# Tuning a minibinder against FlgN, swap by swap

The target is the FlgN protein from Planctomycetota.

Target sequence: MDKKKKTEILSALALDYEILFNHTLEIKKVLLNDLSEGLLETIFEKRGLLLERMSLSIKYYNPINEFCNFTDSIRQDSEIDELLHKIKQKSNAITVLNEEIASLIKQHINNITSYLVKLREGKHYMDTIKMHYNITSSLIDMCG

Starting minibinder: MRLLRLWFRFQIQKLQSNAIFEIAYIRAFSSGGEAEELVEKVRRRFAEQVKEVREKEEEEMKKL

Every structure and every verdict on binding here comes from a computed prediction, with nothing measured.

## The start of the binder's first helix

Is there any binding benefit from R9W? Yes, a predicted benefit. The binder's Arg9 rests against the target's Phe44, and tryptophan keeps that contact while also reaching target Glu45. A broad aromatic ring probably covers this patch better than a flexible, charged chain. A few contacts disappear elsewhere, including a salt bridge from binder Lys14 to target Glu99. This candidate becomes the parent sequence, the one on which further swaps are made.

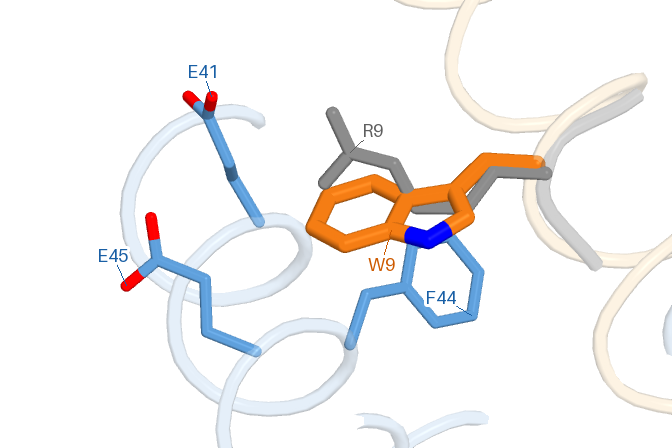
R9W beside target Glu41, Phe44 and Glu45, with the old side chain in gray, the new one in orange and target residues in blue. The close-ups each come from a single predicted structure, whose polar contacts are dashed; only those that persist from model to model count as bonds in the text.

Is R2K an improvement or a regression over the parent sequence? Neither: its predicted binding is on par. Like arginine, the binder's Lys2 lies against target Glu37 and forms a salt bridge with target Glu41. Either positive side chain seems to serve, and the parent sequence stays as it is.

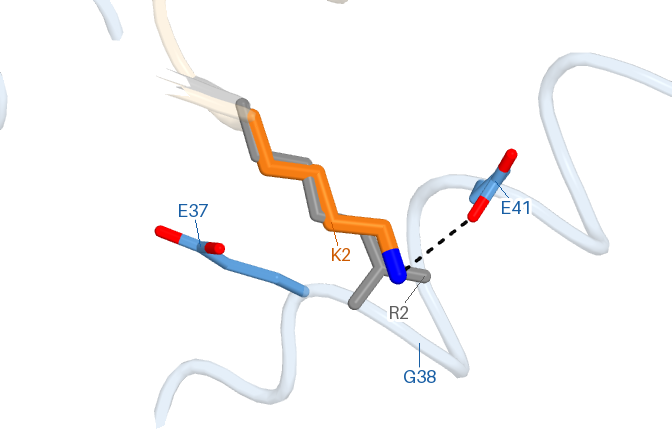
R2K near target Glu37, Gly38 and Glu41.

What's the likely effect of L3Q? A predicted loss in binding. Binder Leu3 nestles among the target's Ile105, His108 and Ile109. Glutamine keeps the histidine contact but trades those two isoleucines for target Ile112. A polar amide is presumably a poorer partner for this largely greasy surface.

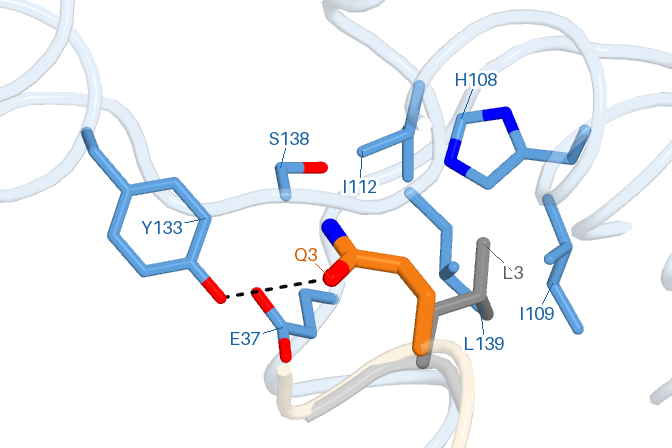
L3Q with target residues including Glu37, His108, Ile109 and Ile112.

How does L3R/L6M affect the favorability of binding? It is predicted to drop sharply. The binder's Arg3 gains a salt bridge to target Glu37 and a hydrogen bond to target His108, but leaves target Ile105. Binder Met6 touches the same target residues as the leucine it replaces: Leu40, Glu41 and Phe44. Meanwhile the binder shifts in its site, and its Arg2 loses the salt bridge to target Glu41. New polar bonds may not make up for a disturbed fit, though neither swap can be blamed alone.

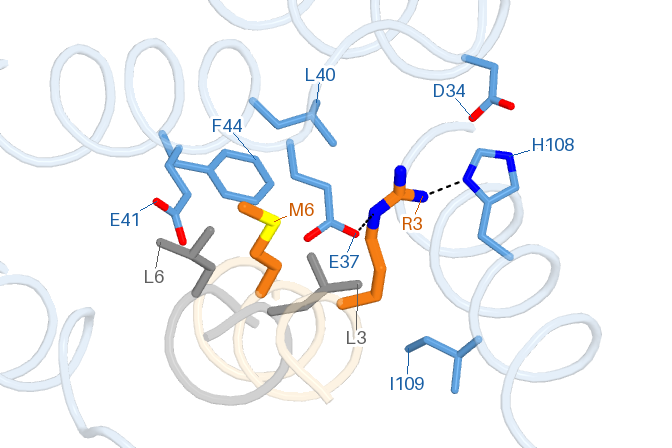
L3R/L6M among target Glu37, Leu40, Glu41, Phe44, His108 and Ile109.

## Along the helix and its flanks

Which way does binding move with Q13R/K14R? Downward, in the prediction. Binder Gln13 hydrogen-bonds to the target's Arg47 and to the backbone of its Phe44. Arginine gives up both bonds for a salt bridge to target Glu52, while binder Arg14 adds one to target Glu99. Binder Ser17 also loses its backbone hydrogen bond to target Tyr17. The lost bonds may be worth more than the new charge pairs, but the swaps are not tested separately.

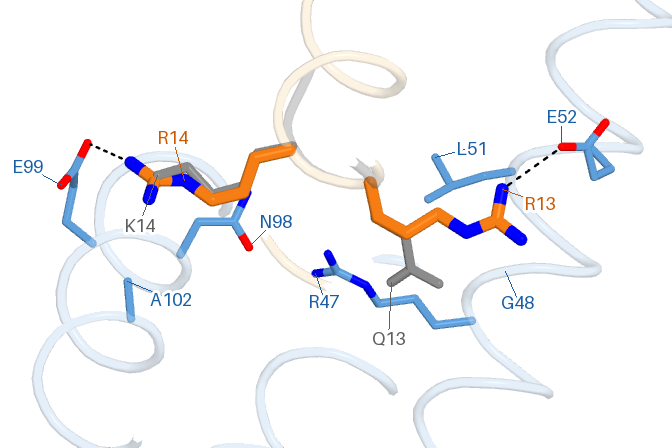
Q13R/K14R with target Arg47, Leu51, Glu52, Asn98 and Glu99.

Where does R2M/F29N land relative to the parent sequence? On par in predicted binding, so it is not kept. Binder Met2 still touches target Glu37 and Glu41 but cannot form a salt bridge. At the helix's other end, binder Phe29 leans on target Arg75 and Leu84, which asparagine only grazes. Both ends appear fairly tolerant, unless the two effects cancel.

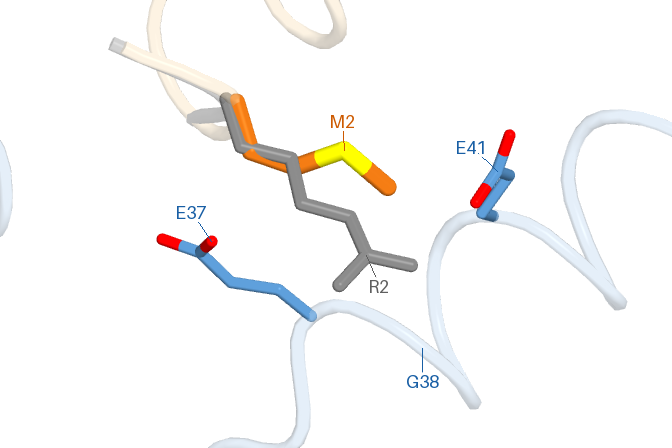
R2M near target Glu37, Gly38 and Glu41.

Does I20D bring any binding benefit? None: it is predicted to be a serious liability. Binder Ile20 sits among the target's Tyr17, Leu51, Met54, Ser55 and Ile58. Aspartate hydrogen-bonds to that serine and still meets the isoleucine, but loses the rest. Placing a charge in such a hydrophobic spot probably costs far more than a hydrogen bond repays.

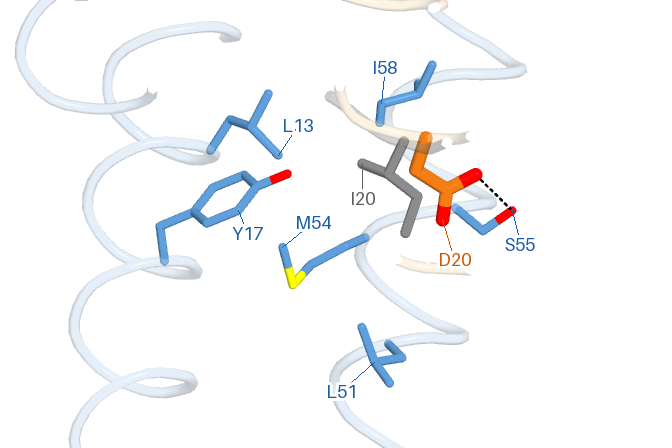
I20D surrounded by target Tyr17, Leu51, Met54, Ser55 and Ile58.

Is K14S a step forward or back? Neither, as predicted binding holds level. Binder Lys14 lies against target Asn98, and serine keeps that contact and adds a hydrogen bond to it. A long, positive side chain seems unnecessary here, but without a gain the parent sequence retains lysine.

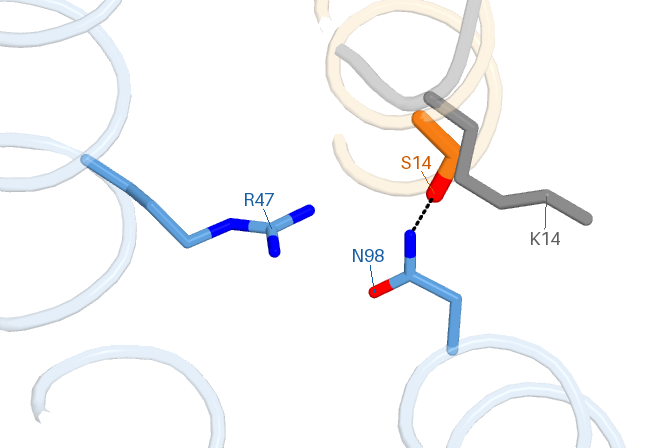
K14S beside target Arg47 and Asn98.

## The face that meets target Phe44 and Ile105

What should we expect from R2K/W7K? Likely a loss in binding, according to the prediction. Binder Trp7 touches target Ile105, and lysine reaches both that residue and target Ile109. Binder Lys2 lacks the salt bridge to target Glu41 this time. Since R2K alone is neutral, suspicion falls on W7K, which replaces an aromatic ring with a charged chain beside hydrophobic residues.

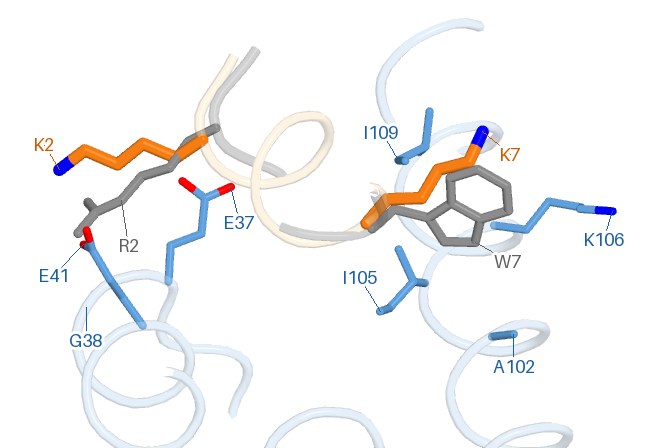
R2K/W7K with target Glu37, Glu41, Ala102, Ile105, Lys106 and Ile109.

What happens to the favorability of binding with F10W/R27F? It is computed to go down. Binder Phe10 fits among the target's Phe44, Arg47, Asn98, Ile101 and Ala102. Tryptophan keeps them all, adds target Ile27 and hydrogen-bonds to the backbone of target Asn98. At binder position 27, phenylalanine gives up arginine's hydrogen bonds to the backbone of target Ile58 and Tyr61, and picks up target Lys6 and Ile9. Crowding at position 10 or the lost bonds could be responsible; this candidate cannot tell them apart.

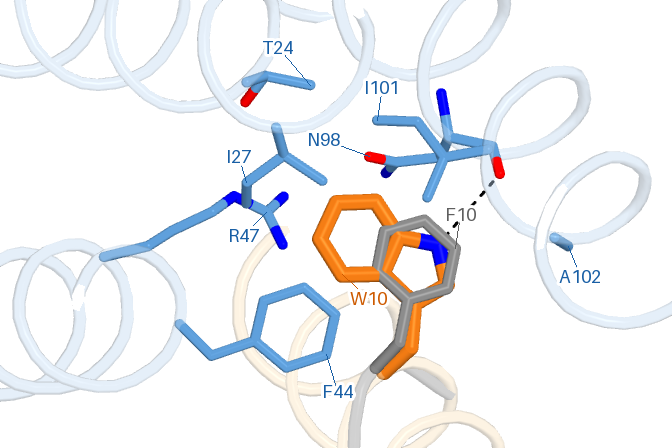
F10W among target Ile27, Phe44, Arg47, Asn98, Ile101 and Ala102.

In which direction does W7Y/A28L take binding? Upward: predicted binding improves. Where binder Trp7 touches only target Ile105, tyrosine also meets the target's Ala102, Lys106 and Ile109. Binder Leu28 exchanges alanine's contact with target Leu84 for target Leu10 and Tyr61, and the salt bridge from binder Lys14 to target Glu99 returns. Better packing at either site could explain the gain, and both swaps enter the parent sequence.

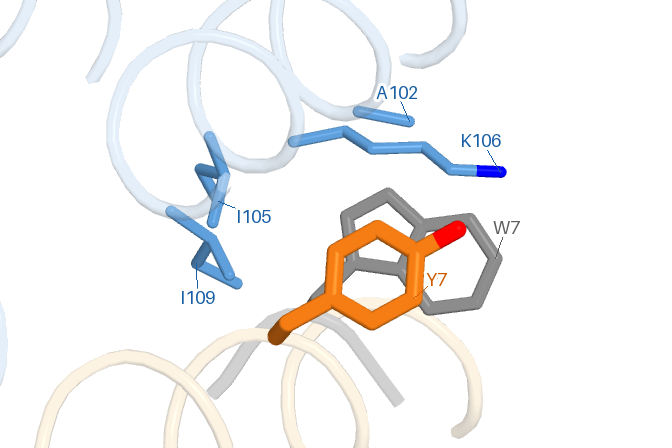
W7Y against target Ala102, Ile105, Lys106 and Ile109.

Where does Y7I stand against this new parent sequence? Far below it in predicted binding. Binder Ile7 holds on to target Ile105 and Ile109 but loses target Ala102 and Lys106. The binder's Leu3 and Leu4 also slip away from target Ile105 and Ile109, respectively. Hydrophobicity alone seems insufficient: a short, branched side chain probably cannot cover this surface as a ring does.

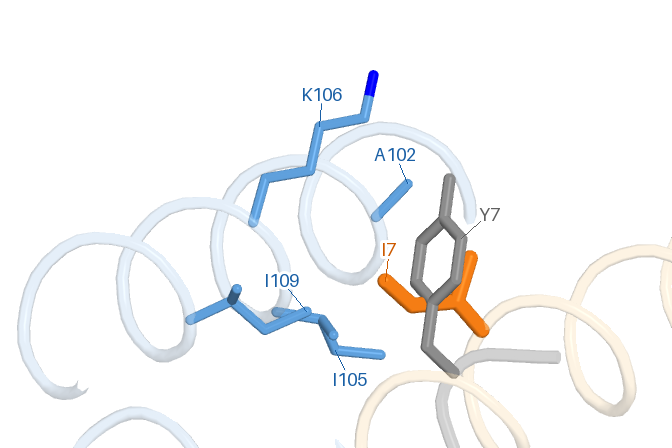
Y7I against target Ala102, Ile105, Lys106 and Ile109.

Is anything gained from L4M/N18D? No, the pair is a predicted liability. Binder Met4 touches target Ile109 just as leucine does, and binder residue 18 hardly reaches target Thr95 in either form. These contacts do not explain the result. Binder Lys14 does lose its salt bridge to target Glu99, but earlier candidates manage without it.

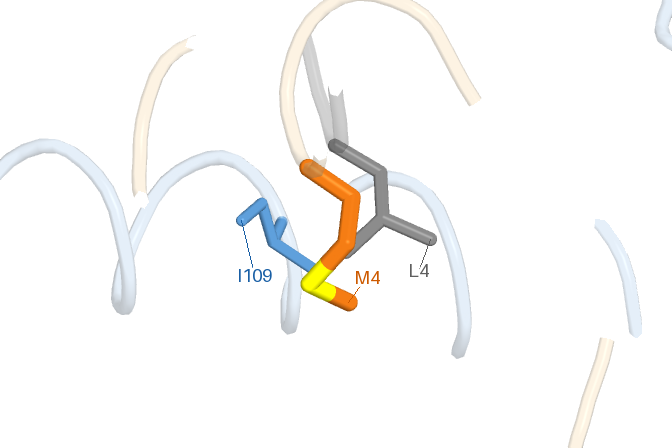
L4M beside target Ile109.

Is L6I an improvement or a regression? A predicted regression. In the parent sequence, binder Leu6 contacts target Glu41 and Phe44. Isoleucine meets target Leu40 and Phe44 instead, and binder Leu3 loses touch with target Ile105. The two side chains are equal in size, so shape is the likely cause, with isoleucine branching closer to the helix backbone.

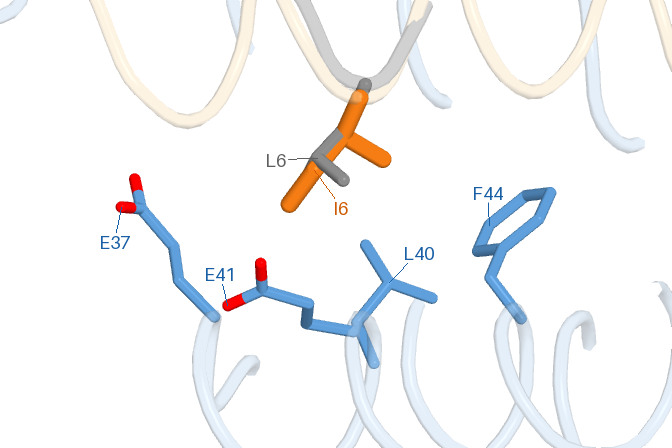
L6I with target Glu37, Leu40, Glu41 and Phe44.

What is F10H likely to do? It gives a predicted gain in binding. Binder His10 keeps phenylalanine's contacts with the target's Phe44, Asn98, Ile101 and Ala102, though not Ile105. It adds hydrogen bonds to target Arg47 and the backbone of target Asn98. The earlier tryptophan also makes that backbone bond, so histidine's advantage may lie in reaching both polar partners with a compact ring. The swap joins the parent sequence.

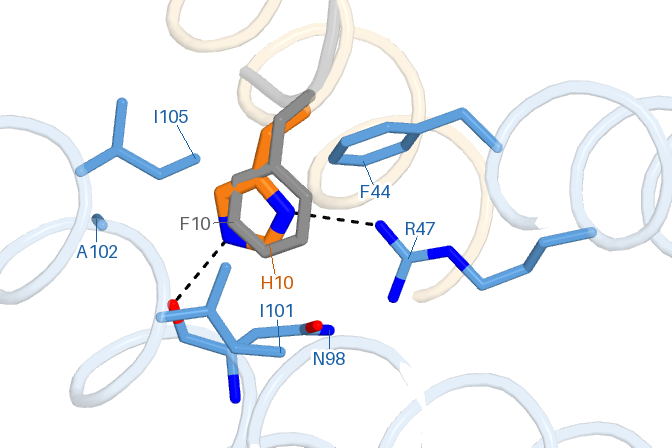
F10H among target Phe44, Arg47, Asn98, Ile101, Ala102 and Ile105.

## The middle of the interface

How does S17E affect the favorability of binding? It is essentially unchanged in the prediction. Binder Ser17 only brushes the target's Leu20, Leu51 and Ile94, whereas the longer glutamate settles against both leucines. The added contact may be offset by putting a charge in greasy surroundings. The parent sequence keeps serine.

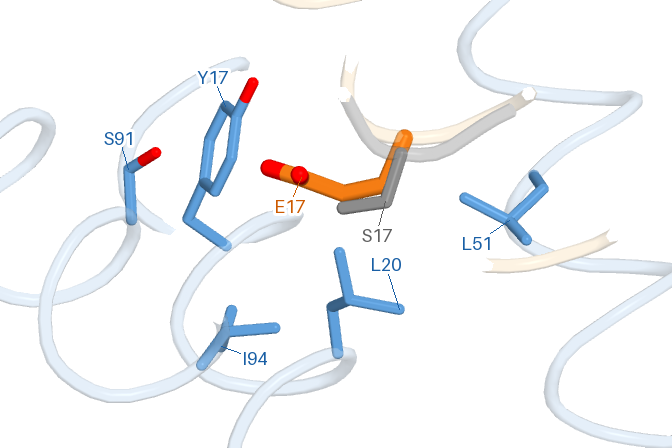
S17E near target Tyr17, Leu20, Leu51, Ser91 and Ile94.

## The whole interface

The best design carries W7Y/R9W/F10H/A28L. Its predicted binding is far better than that of the starting minibinder, and its interface is modelled with confidence.

Final sequence: MRLLRLYFWHQIQKLQSNAIFEIAYIRLFSSGGEAEELVEKVRRRFAEQVKEVREKEEEEMKKL

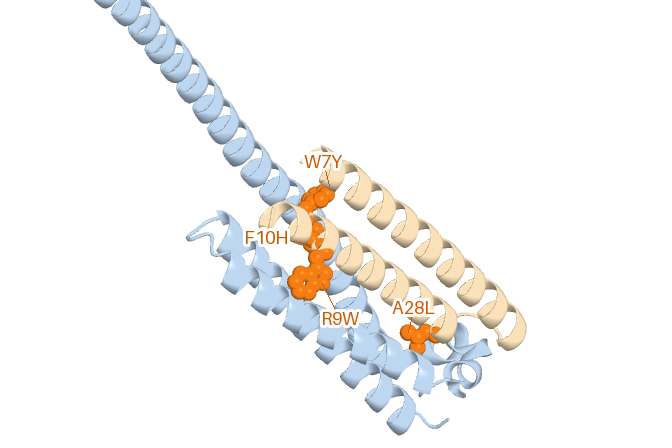
The whole final complex, with the target in pale blue, the binder in pale orange and the side chains changed by W7Y/R9W/F10H/A28L as orange spheres.

Against FlgN, the predictions favor one long helix with rings at binder positions 7, 9 and 10. Tyrosine at 7 spans the target's Ala102, Ile105 and Lys106, and tryptophan at 9 covers target Phe44 and its neighbors. Histidine at 10 combines packing with hydrogen bonds to target Arg47 and Asn98.

Around these, they favor leucine at binder positions 3 and 6 and isoleucine at 20, facing the target's Leu51, Met54 and Ile58. A hydrogen-bonding glutamine at binder position 13 and a leucine at 28 also look useful, although that evidence comes from paired swaps. Binder positions 2, 14, 17 and 29 appear more forgiving.

The predictions argue against a polar or charged side chain at binder position 3, aspartate at 20, isoleucine at 6 and giving up the ring at 7. They also discourage trading snug packing or well-placed hydrogen bonds for a new salt bridge. On this target, a new polar bond is favored when the side chain making it also preserves the fit.